# A 63-residue minibinder against a DUF2911 domain-containing protein

The target is a DUF2911 domain-containing protein from Bacteroidota, and the sequence used here may be one domain of it. Its binding site is built mostly from loops, which mix basic, polar and hydrophobic side chains.

Target sequence: MKKILILFALLTAGTAIEGLAQKVLPSPKCVLTQTVGLTDITITYYRPGLKGRELDKLAKPGKVWRTGANNATEFKISNPITIGGQELPAGTYSLYSIPGDDEWTLIINKKLSWGTQYDEKQDVMRFPAKATRWDEKVETFTINISDIDKNGKDANLELRWGNVSVKAPFTVSK

Starting binder sequence: MYTIEELEQLLDELDDKYLFGLVEEVEDFDSPIPPFEDPEIQKAFKEYISYGRQWKEAKKKQQ

The two are predicted to dock like this:
């Protein structure tokens, strides 16, 4: 009797493993590397699709959102930057956000974990970012480093999903 | 026993199909499971917590 129960548990686990190895990930991984001036910015994140769902049901206004899917969005900088009027030292951080109407709050945090395991006590900084609405709909959540200035120092951290665009300007130290 | 990659894949699938927007504030995978009316969502949430705990334990051993 005990040996038969153990076999059933193992078979159930085996079938789950087999199905897993053949599947396309719903929220594919992206690694973006962008140089601004002499600073490398690397963003590693998983990109959910809307898939007919309402943006405000996925990235809920007033609630902390993992700013992607799966693992926390990682934001790595090779030199210090100024963002949200504050200096951020070189390092690897997680990026969270609180969606809003005309303004989102962006959150830089030290915890690198599964994205839902946000720990407010590990916040490095919070700052506002301007949110605008566009007619063009972005199906797959997108993070860019945009508006890279010819002065070699200034750019925007940009989030796009659905009809929303969020931009936070930053300046590299070099 | 699942690898970290397999656990992340299982969590992704549960999120995408059932749970995205419902589990955004799950801390340390210790949250009580709410009484959802839909039995598929209730089951998905139980699996998510279970895989999340396994993922956390596997990440701890990797350190």
């Amino acid at each position: 009797m005990k040996k038969i129960l153990i076999l059933f548990a193992l078979l159930t686990a085996g079938t789950a493993i087999e199905g897993l190895a053949q599947k396309v990930l719903p929220s594919p991984k992206c690694v973006l590397t962008q140089t601004v001036g002499l600073t490398d910015i690397t963003i590693t994140y998983y990109r959910p699709g809307l898939k007919g769902r309402e943006l405000d049901k996925l990235a809920k206004p007033g609630k902390v959102w993992r700013t992607g899917a799966n693992n926390a969005t990682e934001f790595k900088i090779s030199n210090p930057i100024t963002i949200g009027g504050q200096e951020l030292p070189a390092g690897t951080y997680s990026l969270y956000s609180i969606p809003g109407d005309d303004e989102w709050t962006l959150i830089i945090n030290k915890k690198l974990s599964w994205g839902t395991q946000y720990d407010e006590k590990q916040d490095v900084m919070r700052f506002p970012a301007k949110a605008t609405r566009w007619d063009e709909k972005v199906e797959t959540f997108t993070i860019n480093i945009s508006d890279i200035d010819k002065n070699g120092k200034d750019a925007n951290l940009e989030l796009r999903w659905g009809n929303v665009s969020v931009k936070a300007p930053f300046t590299v130290s070099k | 026993m699942y690898t970290i990659e397999e656990l992340e894949q299982l969590l992704d699938e549960l999120d995408d199909k059932y749970l995205f927007g419902l589990v955004e504030e799950v801390e340390d995978f210790d949250s009580p499971i709410p009484p959802f009316e839909d039995p598929e969502i209730q089951k998905a949430f139980k699996e998510y917590i279970s895989y999340g705990r396994q993922w956390k334990e596997a990440k701890k051993k990797q350190q």

The binder's first helix lies along the target's Leu20, Pro26, Asn70 and Trp114, and its second helix also meets Trp114. A binder loop between them runs past the target's Lys60, Arg66 and Gln117. All structures and binding outcomes here are computed, and none comes from a measurement. Each design is made from the best design so far and compared with it, and every edit is to the binder.

Design 1. With Glu8Asp, Leu10Thr and Phe29Leu, the binder is predicted to bind much worse. In the starting design, Glu8 hydrogen-bonds to the target's Asn71 and rests against Trp114, Leu10 meets the target's Leu20, and Phe29 lies against the target's Trp114 and Gln117. Each replacement is smaller and may give up some contact, but the variant cannot be placed reliably and no single edit can be blamed.

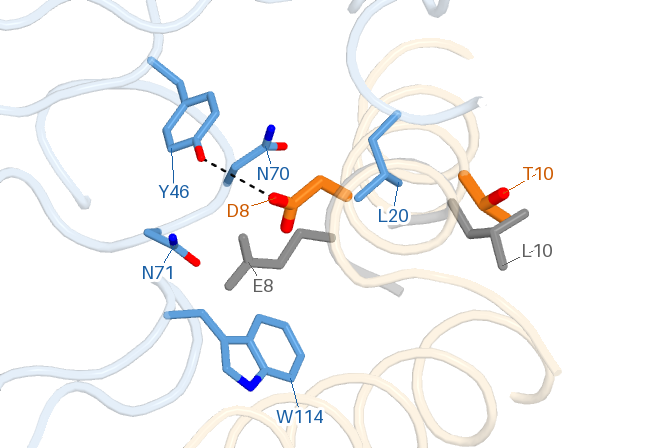
Glu8Asp and Leu10Thr near the target's Leu20, Asn71 and Trp114, with old side chains in gray, new ones in orange and target residues in blue. Here and below, any dashes link polar atoms that lie close in one sampled model; the discussion ignores those that don't recur across predictions.

Design 2. The combination of Glu13Gln, Glu24Asp and Asp28Leu is computed to be strongly unfavorable. Beforehand, Glu13 touches the target's Pro26, Glu24 forms a salt bridge with its Arg66, and Asp28 grazes its Gln117. The edits remove two negative charges and shorten the reach of a third. With the variant's position uncertain, their effects cannot be separated.

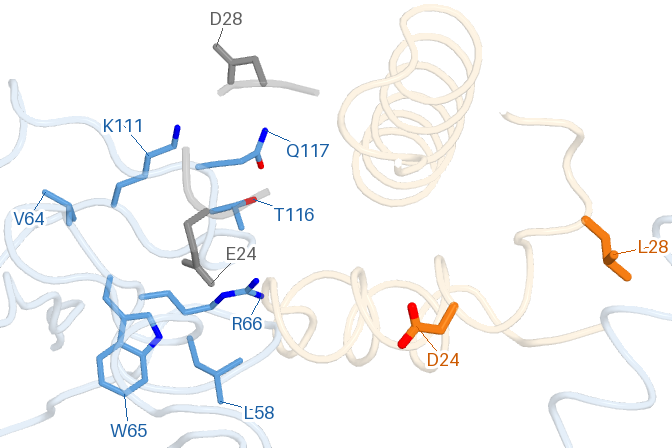
Glu24Asp and Asp28Leu, overlaid on the earlier pose, near the target's Trp65, Arg66 and Gln117.

Design 3. Glu25Trp alone gives a binder predicted to bind much worse. Glu25 sits in the loop and only brushes the target's Lys63, so little direct contact is at stake. A large indole may be hard to accommodate here, although no dependable model of the complex shows this.

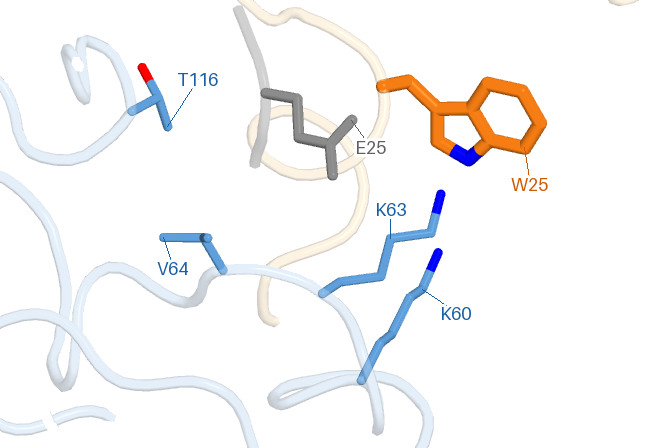
Glu25Trp, overlaid on the earlier pose, near the target's Lys63, Val64 and Thr116.

Design 4. Asp12Glu is computed to be unfavorable. From the first helix, Asp12 fits against the target's Pro26, Ser27 and Asn70, hydrogen-bonding to Asn70 and to both the side chain and backbone of Ser27. Glutamate keeps the charge but adds a methylene group. Its placement is uncertain, but the result suggests that length matters in this close-fitting spot.

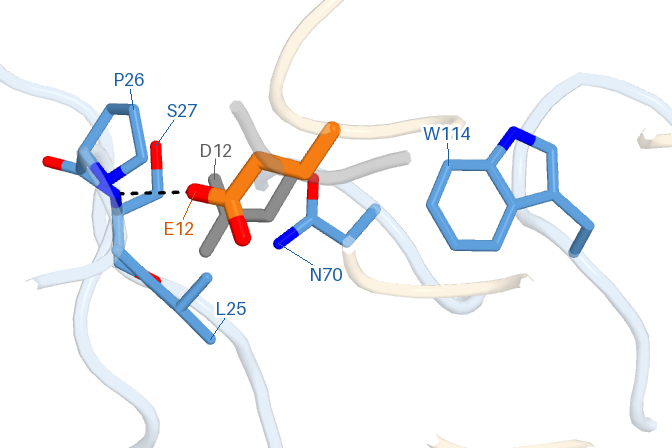
Asp12Glu beside the target's Pro26, Ser27 and Asn70.

Design 5. A binder carrying Glu6Tyr, Leu11Val and Phe20Leu is predicted to bind worse. Glu6 has only a glancing contact with the target's Ile17. Leu11 leans on the target's Trp114, and Phe20 sits among its Pro48, Leu58, Ala69 and Trp161. Shrinking these two hydrophobic side chains could loosen the fit, though no clear binding arrangement emerges to support the idea.

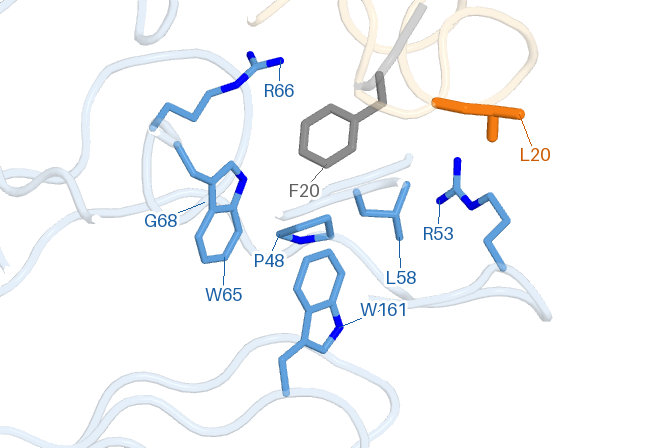
Phe20Leu among the target's Pro48, Leu58 and Trp161.

Design 6. Together, Glu6Leu, Phe20Asp and Val23Glu are computed to be unfavorable. Glu6 is peripheral, and Val23 only skims the target's Arg66 and Thr116. The most obvious chemical mismatch is a carboxylate where Phe20 met nonpolar groups. That remains an inference, since three edits come together and the variant has no reliable placement.

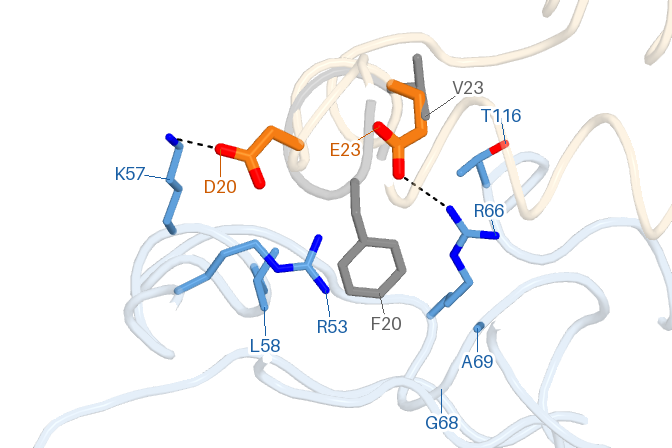
Phe20Asp and Val23Glu near the target's Leu58, Arg66, Ala69 and Thr116.

Design 7. Glu6Thr, Leu10Phe and Glu25Met yield a design predicted to bind much worse. Of the original residues, only Leu10 makes a substantial contact, with the target's Leu20. A rigid ring may fit there less well, and methionine removes the polar end of residue 25. The complex is too uncertain to decide between these explanations.

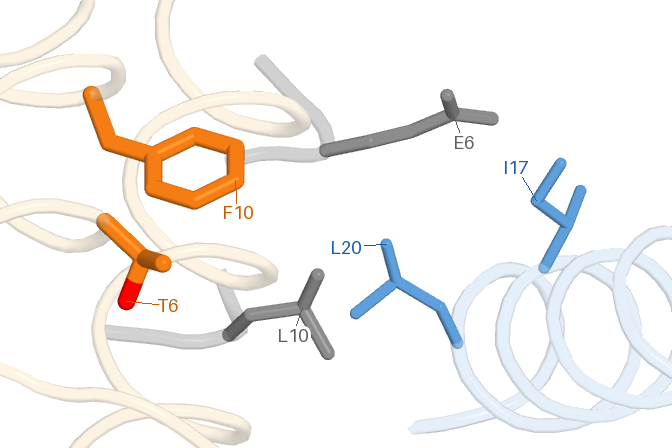
Leu10Phe and Glu6Thr, overlaid on the earlier pose, near the target's Ile17 and Leu20.

Design 8. On its own, Phe20Lys is computed to be strongly unfavorable. It removes the ring that lies against the target's Pro48 and Ala69, and introduces a positive charge near the target's Arg53 and Arg66. The variant does not settle convincingly on the site. Lost hydrophobic contact and charge repulsion are both plausible causes.

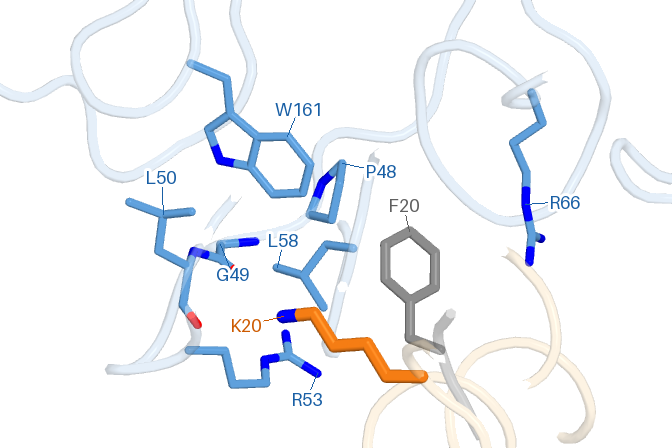
Phe20Lys, overlaid on the earlier pose, near the target's Pro48, Arg53, Leu58 and Arg66.

Design 9. After Asp12Lys, Glu13Ile and Glu25Tyr, the binder is predicted to bind much worse. A long cation replaces the compact acid bonded to the target's Ser27 and Asn70, a branched side chain takes over beside its Pro26, and an aromatic ring enters position 25. Any of these could contribute, and the new contacts cannot be established.

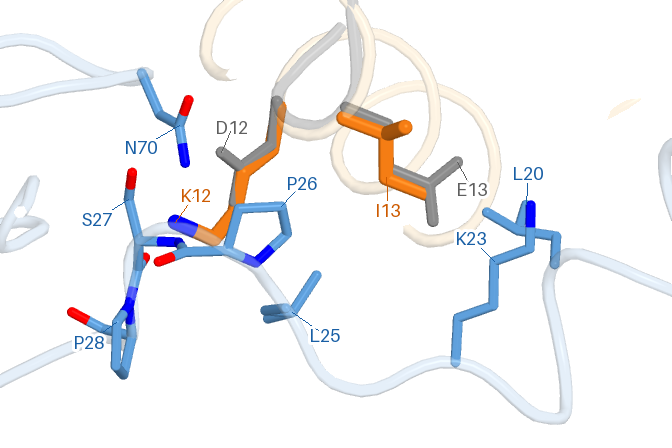
Asp12Lys and Glu13Ile, overlaid on the earlier pose, near the target's Pro26, Ser27 and Asn70.

Design 10. The single edit Glu25Gln is computed to be strongly favorable. Where glutamate only brushed the target's Lys63, glutamine lies against the target's Tyr118 and hydrogen-bonds to its backbone. The binder's Val26 also gains a backbone-to-backbone hydrogen bond with the target's Thr116. In exchange, Glu8 loses its bond to the target's Asn71, and Phe20 parts from the target's Leu58 and Trp161.

An amide can donate hydrogen bonds as a carboxylate cannot, which may help seat the loop. Losing the charge is apparently not enough, given the result with tryptophan. This becomes the best design so far, and Gln25 is carried forward.

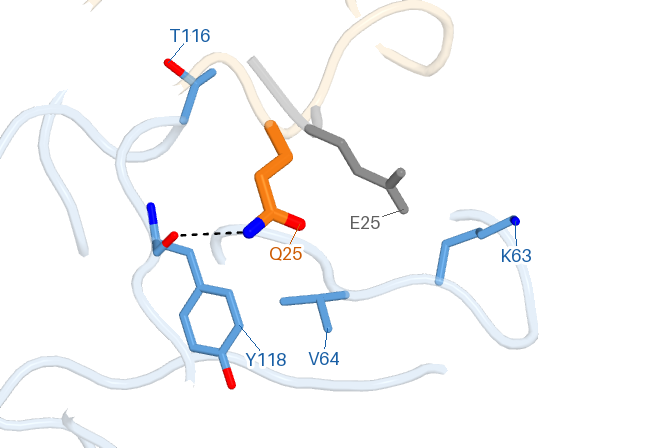
Glu25Gln near the target's Lys63, Thr116 and Tyr118.

Design 11. Asp12Glu, now alongside Gln25, is predicted to bind much worse. Asp12 still bonds to the target's Ser27 and Asn70 in the best design so far, whereas the glutamate variant has no trustworthy placement. The same result in two backgrounds strengthens the inference that the longer acid fits poorly.

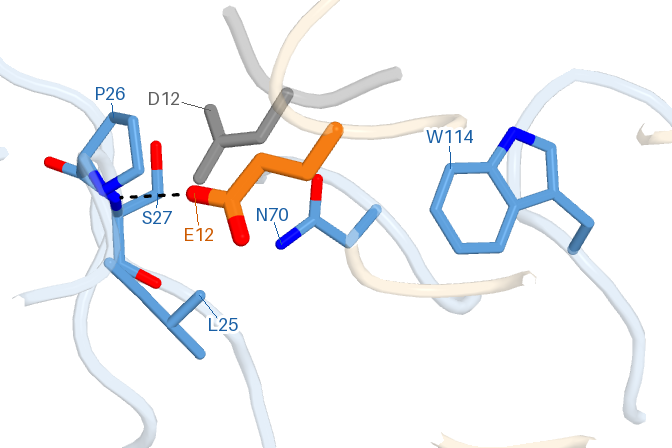
Asp12Glu near the target's Leu25, Pro26, Ser27 and Asn70.

Design 12. The set Asp12Asn, Asp28Glu and Phe29Leu is computed to be strongly unfavorable. Asparagine keeps the size of Asp12 but changes its bonding pattern toward the target's Ser27 and Asn70. Asp28 by now makes a backbone hydrogen bond to the target's Gln117, and Phe29 supplies a ring against the target's Trp114. The uncertain model does not reveal which change matters.

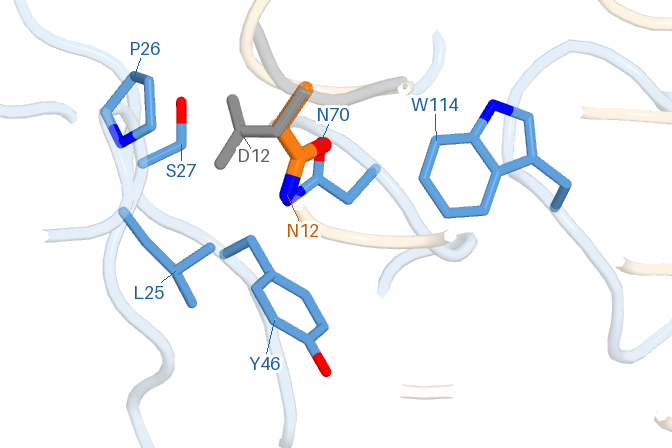
Asp12Asn, overlaid on the earlier pose, beside the target's Pro26, Ser27 and Asn70.

Design 13. With Glu13Arg, Asp15Gln and Asp28Ala, the binder is predicted to bind much worse. The original residues meet the target's Pro26, Arg66 and Gln117 respectively, Asp15 through a salt bridge. Removing three acids and adding an arginine probably suits this basic site poorly, though the variant's contacts are unresolved.

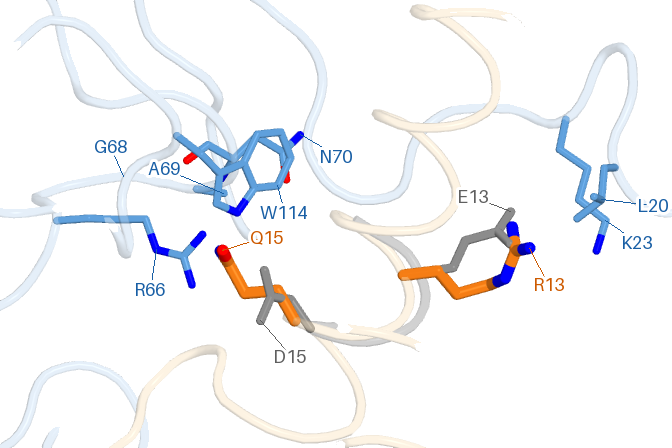
Asp15Gln and Glu13Arg, overlaid on the earlier pose, near the target's Lys23, Arg66 and Asn70.

Design 14. Asp12Met, Asp16Trp and Glu24Asn are computed to be strongly unfavorable as a group. Asp16 forms salt bridges with the target's Lys51 and Arg53, and Glu24 forms one with its Arg66. Neutral replacements cannot keep these, and methionine lacks the bonding carboxylate of Asp12. Such losses could explain the outcome, but the predicted arrangement is unreliable.

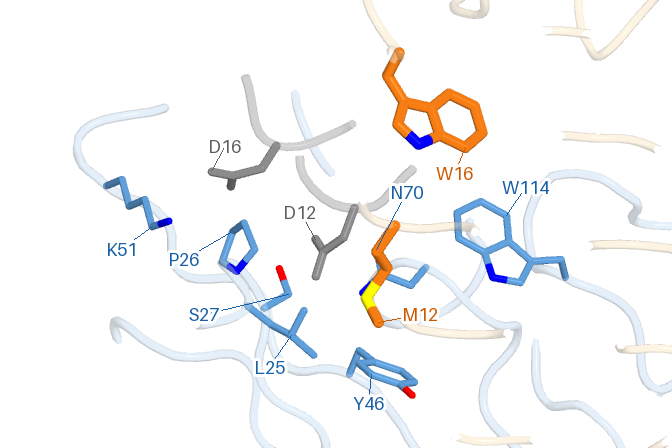
Asp12Met and Asp16Trp near the target's Pro26, Ser27, Lys51 and Asn70.

Design 15. The loop edits Val23Thr, Glu24Asp and Glu27Ser give a binder predicted to bind better. Threonine hydrogen-bonds to the target's Arg66, which valine only skimmed. Asp24 keeps the salt bridge to Arg66, adds a hydrogen bond to its backbone and touches the target's Trp65. Ser27 removes a negative charge that lay close to the target's Asp119. Meanwhile, the binder's Gln25 shifts from resting on the target's Tyr118 to its Lys63, and Val26 loses its backbone bond.

Closer bonding and reduced repulsion may both help, but no edit is isolated, and Glu24Asp was also part of the unfavorable design 2. All three are carried forward in the new best design so far.

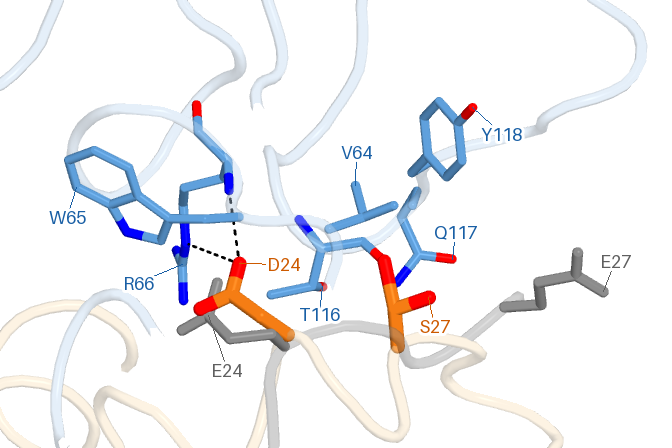
Glu24Asp and Glu27Ser near the target's Trp65, Arg66, Gln117 and Tyr118.

Design 16. Combining Asp16Asn, Leu22Ala and Asp28Glu is computed to be strongly unfavorable. Leu22 and Asp28 have only light contacts, with the target's Lys60 and Gln117. Asp16 pairs with the target's Lys51 and Arg53, so its lost charge is the likeliest cause, although neither a single edit nor a dependable structure confirms this.

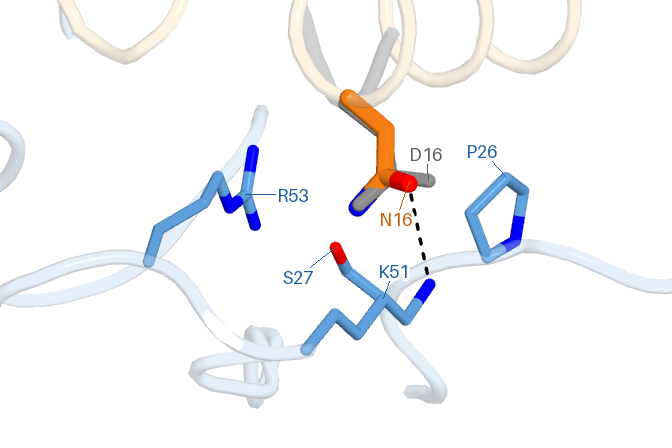
Asp16Asn near the target's Pro26, Lys51 and Arg53.

Design 17. The binder with Leu11Asn, Asp12Glu and Phe20Leu is predicted to bind much worse. Asn11 still touches the target's Trp114, but with a polar group. Glu12 keeps hydrogen bonds to the target's Asn70 and Ser27 backbone and reaches its Leu25, yet loses the bond to the Ser27 side chain. Leu20 of the binder meets the target's Leu58 instead of Pro48 and Ala69, and Asp16 no longer rests against the target's Lys51. The interface persists, apparently with a poorer fit.

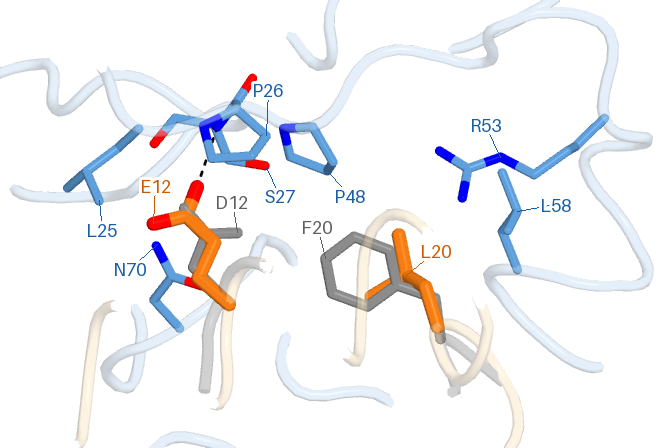
Asp12Glu and Phe20Leu near the target's Ser27, Pro48, Leu58 and Asn70.

Design 18. Asp15Gln by itself is computed to be strongly unfavorable. Asp15 forms a salt bridge from the first helix to the target's Arg66, and a longer, neutral amide cannot reproduce that pairing. The variant cannot be positioned with confidence, but the result suggests that the acid matters even with Asp24 engaging the same arginine.

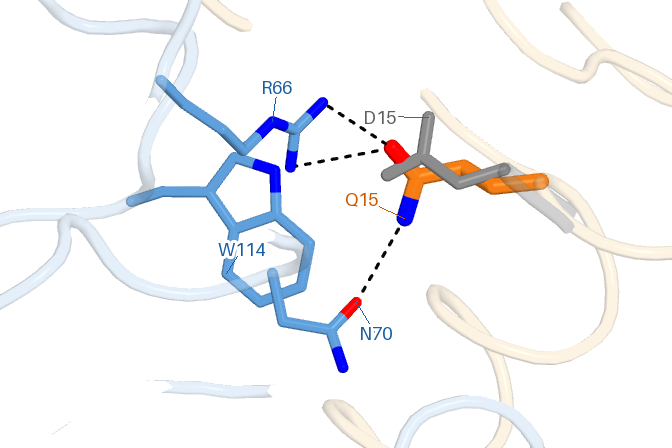
Asp15Gln near the target's Arg66, Asn70 and Trp114.

Design 19. With Asp12Thr, Leu22Ile and Val26His, the binder is predicted to bind better. Thr12 keeps the contact with the target's Pro26 and the hydrogen bond to its Asn70, but gives up those to its Ser27. Ile22 has no consistent target contact, where leucine grazed Lys60. His26 lightly touches the target's Thr116 and Gln117, where valine had no lasting partner. The binder's Phe29 gains a backbone hydrogen bond to Gln117, while its Gln9, Glu13 and Asp16 lose close contact with the target's Leu25, Pro26 and Lys51 respectively.

These contacts do not readily explain the gain, and no edit can be credited alone. The result does indicate that position 12 need not be acidic. All three edits are kept.

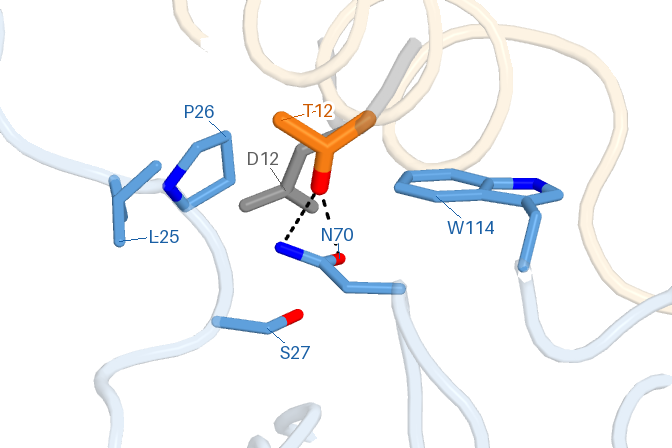
Asp12Thr beside the target's Pro26, Ser27 and Asn70.

Design 19 is the best overall and is predicted to bind much better than the starting design, with a confidently modelled interface. It carries Asp12Thr, Leu22Ile, Val23Thr, Glu24Asp, Glu25Gln, Val26His and Glu27Ser.

Final binder sequence: MYTIEELEQLLTELDDKYLFGITDQHSDFDSPIPPFEDPEIQKAFKEYISYGRQWKEAKKKQQ

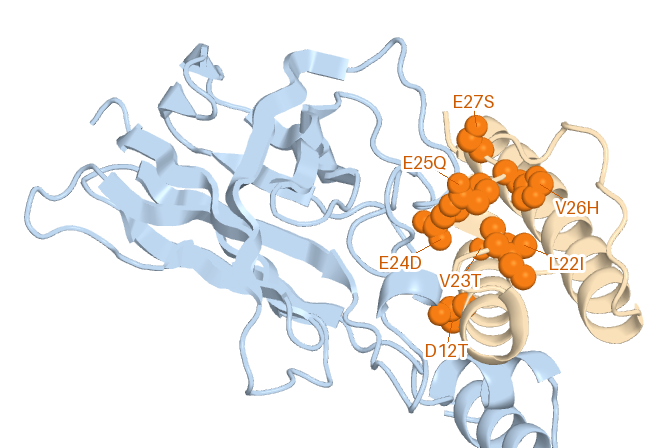
The final complex, with the target in pale blue, the binder in pale orange and side chains that differ from the start as orange spheres.

The predictions favor a binder that meets this target's basic residues with well-placed acids: Asp15 and Asp24 for the target's Arg66, Asp16 for its Lys51 and Arg53, and, in the final model, Glu13 for its Lys23. Of these, only Asp15 is tested alone. Hydrophobic side chains complete the interface. The binder's Phe20 lies against the target's Pro48 and Ala69, while its Leu11, Phe29 and Trp55 gather around the target's Trp114, to which the binder's Tyr48 hydrogen-bonds.

At position 12, the favored designs have a short side chain, aspartate or threonine, that bonds to the target's Asn70. In the loop they have neutral polar residues: most clearly glutamine at 25, and with less direct support, threonine at 23 and serine at 27. The predictions argue against glutamate at 12, lysine at 20, tryptophan at 25 and glutamine in place of Asp15. More tentatively, they also disfavor neutralizing Asp16 or shrinking the side chains at 11, 20 and 29.